# Side-chain replacements in a minibinder against ribonuclease VapC

The starting design is an 86-residue minibinder that lays its third and fourth helices against a helical surface of ribonuclease VapC from the Terrabacteria group. Every structure and binding outcome described here comes from computational prediction, not from measurement.

Target sequence: MTSEPDTGRALLDTSVVIDFVEVEAELPDQLTISTVSLAELCAGLYTNPDPMIRVQRQLRLQWVESTFPAHPFDVESARTFGSLWALVEAMGRRPRKRMADLQIAATAVAHGLPLYTRNPEDFKGLGGFLHVVAV

Starting design: HRFAELYAIMARLAEKYGLPEEAEAFRKGKFASWDEFYRVFSKLLDAVQKNGTLEEALLLLEIHSEFAREHLRRERRKKAGLPDDQ

On binder helix 3, W34 and Y38 lie against target W63, R39 forms a salt bridge with target E24, and F41, L45 and Q49 follow the target helix from L59 toward M52. On helix 4, L54, A57, L58 and L61 cover the target between P51 and L59, while H64, S65, H71 and L72 continue toward target Q62 and S66.

## F41L

Replacing F41 on helix 3 with leucine is predicted to strengthen binding greatly. The phenylalanine rests against target L59, whereas the leucine only grazes it, and binder D35 gains a contact with target F20. The smaller side chain may let the helix settle more comfortably against the target. This candidate becomes the running best.

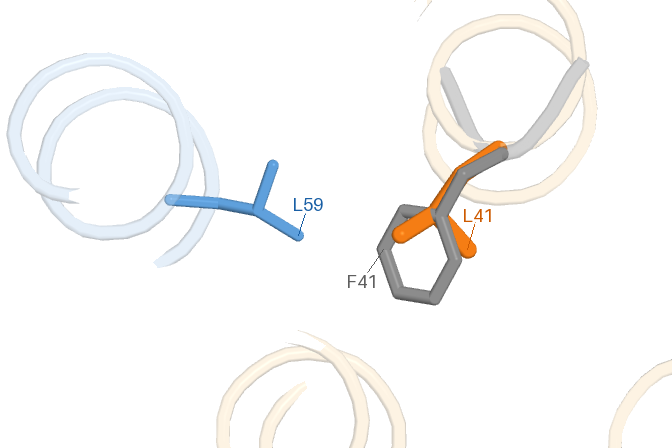
F41L beside target L59, with the old side chain in gray, the new one in orange and the target residue in blue. These views use one predicted model apiece and draw its polar contacts as dashes; the discussion ignores those that don't recur across predictions.

## Q49V

Q49V, also on helix 3, comes out ahead in the prediction and is carried forward. The glutamine contacts target M52 and Q56 and hydrogen-bonds to Q56. Valine stays against Q56 without that bond, and a backbone hydrogen bond between binder S65 and target Q62 also disappears. These losses do not explain the gain, although a compact nonpolar group may be cheaper to bury than an amide.

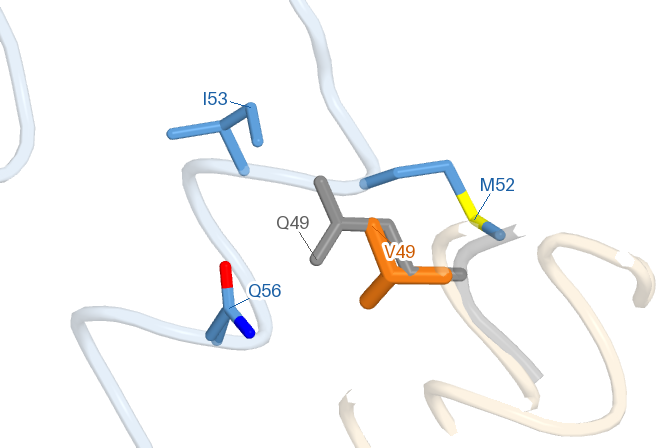
Q49V with target M52, I53 and Q56.

## L41Q/L61A/H64I

The combination L41Q/L61A/H64I is predicted to be highly deleterious, and the running best stands. Before the change, binder L61 on helix 4 spans target V55, Q58, L59 and Q62, while H64 contacts L59 and W63 and hydrogen-bonds to Q62. The candidate cannot be placed reliably on the target. Disrupting this central patch is a plausible cause, but the polar glutamine at position 41 may contribute.

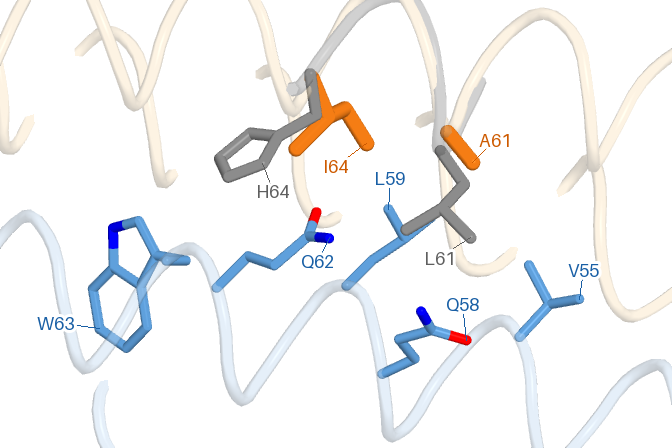
L61A and H64I with target V55, Q58, L59, Q62 and W63.

## L41I/L45M/S65A

Together, L41I/L45M/S65A are expected to help, and all three enter the running best. Methionine at binder position 45 meets target Q56 and L59, as leucine does. Positions 41 and 65 remain in marginal contact with target L59 and Q62, respectively. The unchanged contacts neither explain the improvement nor single out one replacement.

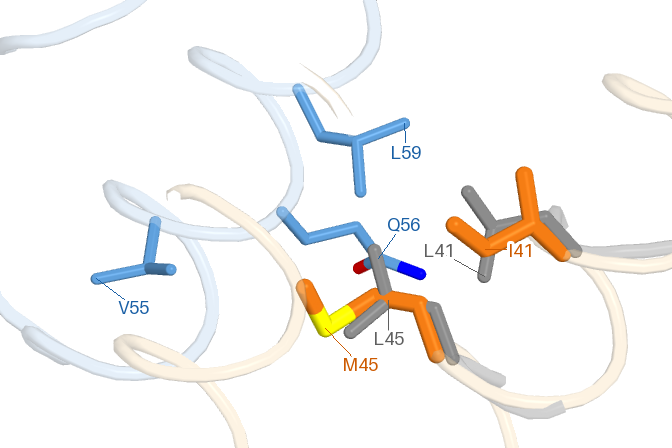
L45M and L41I with target V55, Q56 and L59.

## Y38M

Y38M on helix 3 is predicted to weaken binding and is not kept. Tyrosine bridges target V21, L59 and W63, but methionine misses V21, and binder W34 loses its hydrogen bond to target S66. The broad, rigid ring probably spans this surface better than a flexible chain and may help hold W34 in position.

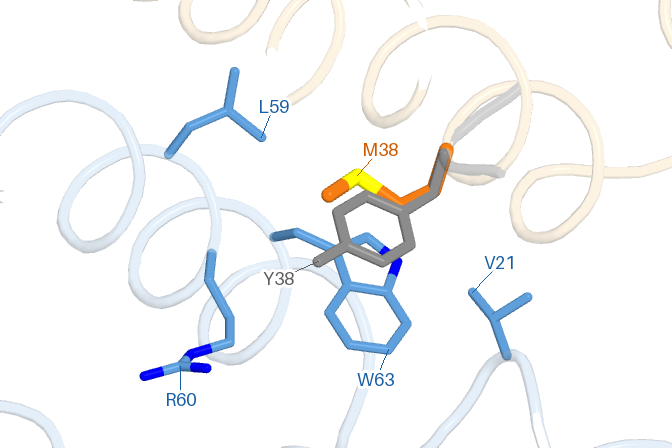
Y38M with target V21, L59, R60 and W63.

## D46Q

The replacement D46Q is predicted to be neutral, so the running best retains aspartate. In that design, D46 on helix 3 hydrogen-bonds to target Q56, which the new glutamine only brushes. The bond appears to add little, as often happens when water can satisfy the same polar groups.

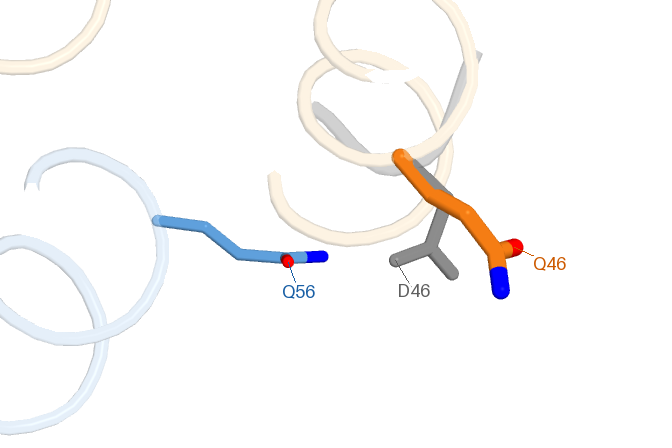
D46Q beside target Q56.

## I41F/L54I/L60H

The candidate carrying I41F/L54I/L60H comes out behind in the prediction and is set aside. On helix 4, I54 preserves the contacts with target P51 and M52, and H60 engages target L59 more fully than leucine does. Position 41 remains at the edge of L59. Binder Y38 and M45 gain contacts with target R60 and V55, respectively, but W34 loses its bond to target S66. A penalty for restoring F41 would agree with the F41L result, though it is not isolated here.

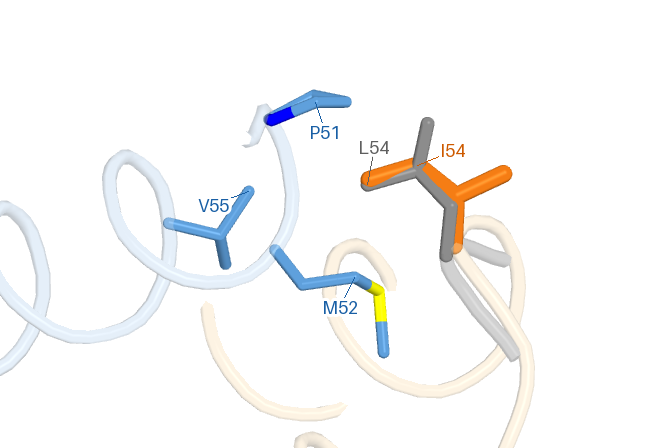
L54I with target P51, M52 and V55.

## L58A

Shortening L58 on helix 4 to alanine is predicted to be harmless, but offers no gain and is not adopted. Leucine lies against target V55, which alanine scarcely reaches. Binder A57 and L61 also cover V55, which may make the longer side chain dispensable.

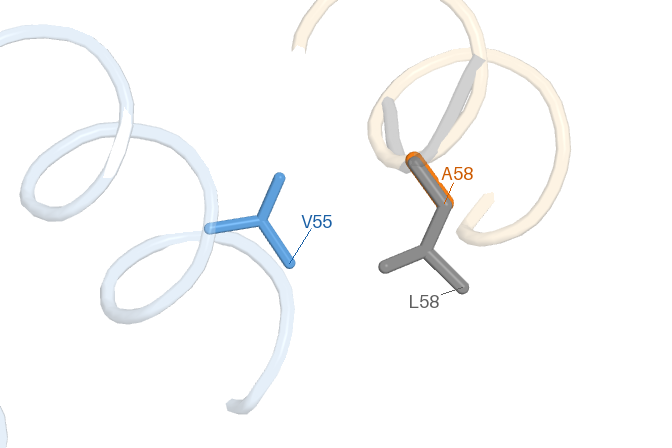
L58A beside target V55.

## D35I

D35I leaves predicted binding about the same, and the running best is unchanged. The aspartate on helix 3 touches target F20 and sits near the similarly charged target E24. Isoleucine contacts both and removes the negative charge. Although this looks chemically attractive, the repulsion may be weak, or its relief may be offset by placing a nonpolar group beside glutamate.

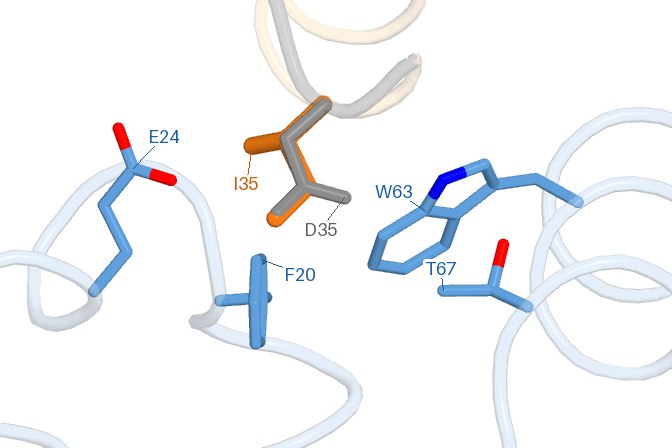
D35I with target F20, E24, W63 and T67.

## M45F

M45F is expected to hurt considerably and is dropped. Phenylalanine keeps methionine's contacts with target Q56 and L59 and adds V55, while binder A57 loses its own contact with V55. The rigid ring on helix 3 may crowd helix 4 away from the target, so an added contact need not mean a better fit.

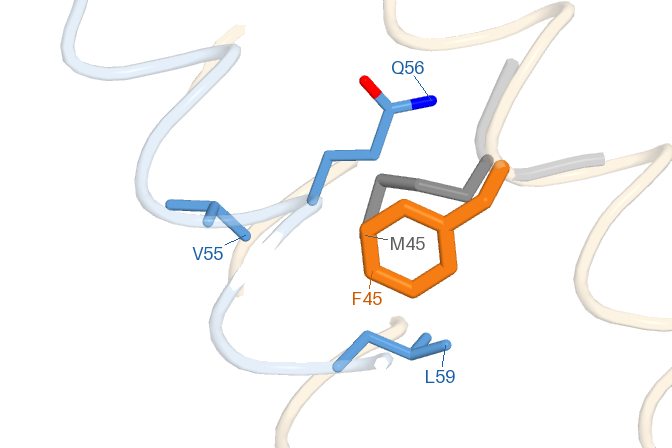
M45F with target V55, Q56 and L59.

## D46L

Leucine in place of D46 is predicted to be harmful, and aspartate stays. The hydrogen bond to target Q56 gives way to a glancing contact, while binder M45 gains target V55. Because D46Q loses the same bond without a predicted penalty, the likelier explanation is that this position suits a polar side chain better than a hydrophobic one.

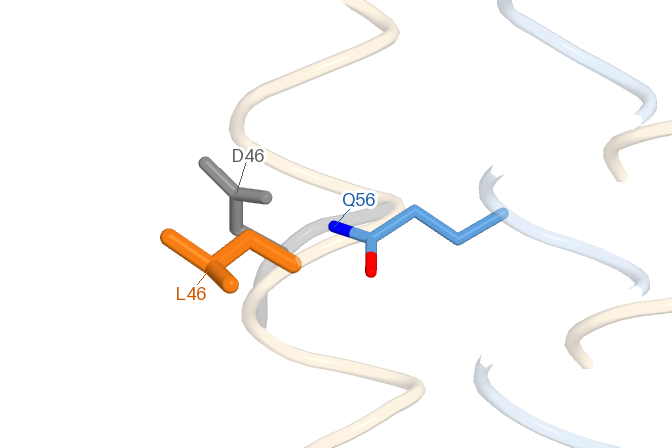
D46L beside target Q56.

## Y38V/V48M/V49R

With Y38V/V48M/V49R on helix 3, the candidate falls far behind the running best in the prediction. The binder shifts on the target. Tyrosine's packing against target V21, L59 and W63 is reduced to a backbone hydrogen bond with W63. Position 49 likewise trades packing against target M52 and Q56 for a backbone bond with Q56, while position 48 stays peripheral.

Binder I41 and S42 now meet target W63, and M45 reaches target R60, but W34 loses its contact with W63 and its bonds to target S66 and T67. The new contacts apparently cannot make up for the lost aromatic packing.

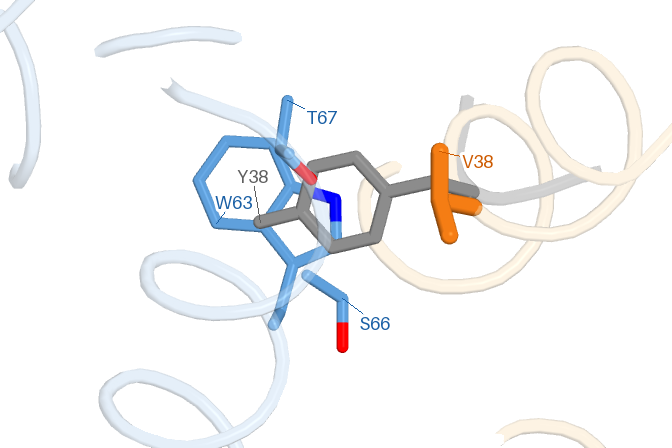
Y38V with target W63, S66 and T67, the old binder superimposed on the new pose.

## Y38K/R39K/M45L

Y38K/R39K/M45L is predicted to weaken binding severely and is rejected. In the running best, binder Y38 and R39 both touch target V21, and M45 lies against target Q56 and L59. No dependable arrangement emerges for the candidate. A charged lysine is probably ill suited to the hydrophobic site of Y38, although the other replacements may share responsibility.

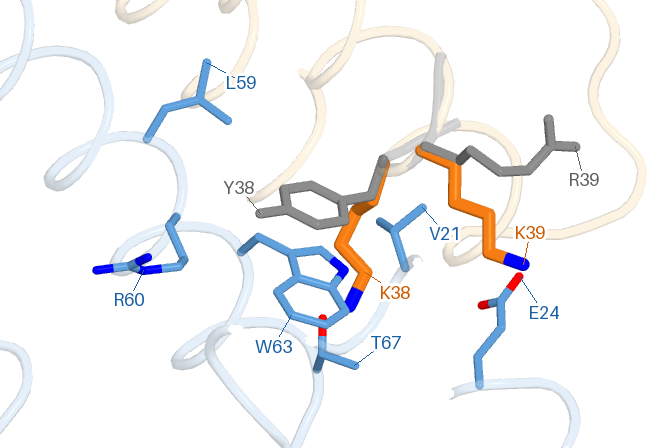
Y38K and R39K with target V21, E24, L59, R60, W63 and T67, the candidate superimposed on the earlier design's pose.

## L54I/L60Y/L61A

On helix 4, L54I/L60Y/L61A is predicted to be very harmful and is not carried forward. The binder's placement becomes uncertain, so new contacts cannot be assigned. Alanine removes most of the side chain that spans target V55, Q58, L59 and Q62, while tyrosine adds bulk near L59. Both candidates containing L61A fare poorly, which suggests that this leucine matters, though neither tests it alone.

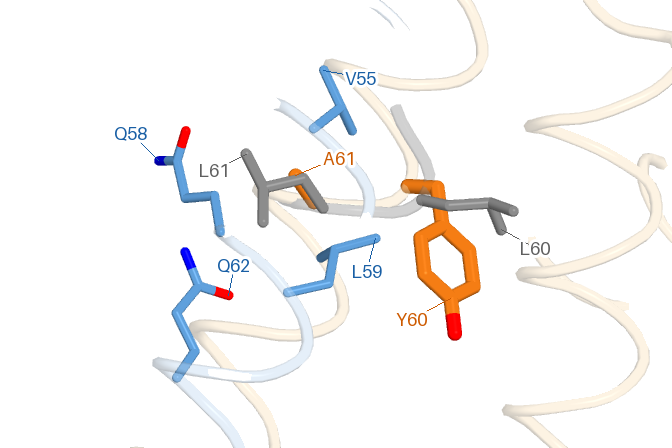
L61A and L60Y with target V55, Q58, L59 and Q62.

## I41V/L61I/L72F

The replacements I41V/L61I/L72F are expected to hurt substantially, leaving the running best in place. Binder V41 makes fuller contact with target L59. I61 keeps a backbone hydrogen bond with target Q62 but no longer nestles against that residue, and F72 loses leucine's steady contact with target S66. Binder Y38 and M45 gain target R60 and V55, respectively. Poorer seating of helix 4 could outweigh these additions, but the individual effects cannot be separated.

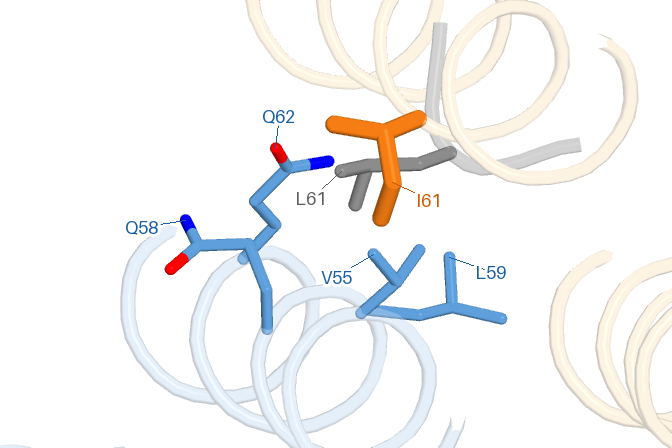
L61I with target V55, Q58, L59 and Q62.

## Y38I/I41W/M45V

Y38I/I41W/M45V is predicted to be strongly deleterious and is discarded. All three helix 3 positions border target L59 in the running best, and the candidate has no trustworthy bound arrangement. Shortening positions 38 and 45 while inserting a large ring between them plausibly spoils the fit around that leucine, even though the patch stays hydrophobic.

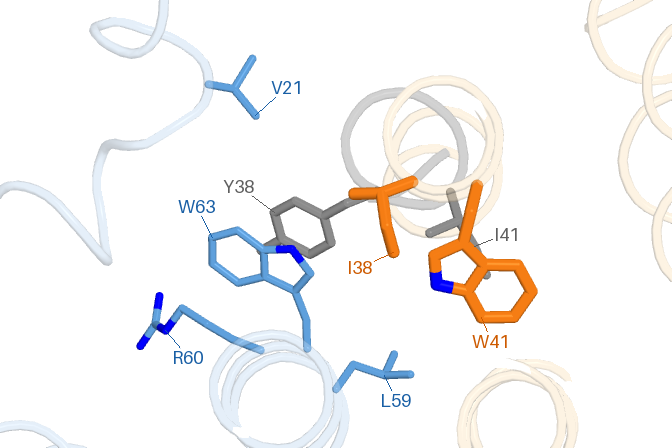
Y38I and I41W with target V21, L59, R60 and W63.

## F41I/L45M/Q49V/S65A

The best design overall carries F41I/L45M/Q49V/S65A relative to the start. It comes out far ahead of the starting design in the prediction, and its interface is modelled with confidence.

Final design: HRFAELYAIMARLAEKYGLPEEAEAFRKGKFASWDEFYRVISKLMDAVVKNGTLEEALLLLEIHAEFAREHLRRERRKKAGLPDDQ

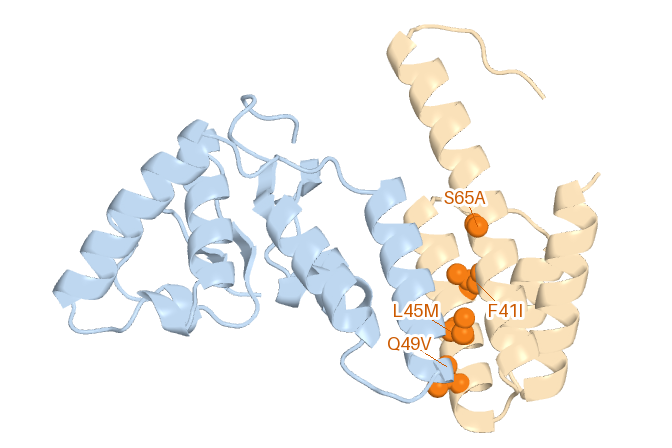
The final complex, with the target in pale blue, the binder in pale orange and side chains that differ from the start as orange spheres.

## What the predictions favor

The predictions favor a closely fitted, mostly hydrophobic face along target M52, V55, L59 and W63. On binder helix 3, this means an aromatic tyrosine at 38, a medium aliphatic residue such as leucine or isoleucine at 41, a flexible methionine at 45 and a compact valine at 49. Binder W34, never itself replaced, covers target W63 and hydrogen-bonds to S66 and T67. On helix 4, L61 and H64 appear to carry the interface around target L59 and Q62, although the evidence comes from combined replacements.

At the margins, binder position 35 accepts isoleucine and 58 accepts alanine, while 46 does better with aspartate or glutamine than with leucine. The predictions argue against large rings at 41 or 45, against removing the ring at 38 and, less directly, against shortening or reshaping L61. Overall, they appear to reward side chains that fit the available space more than those that simply add contacts.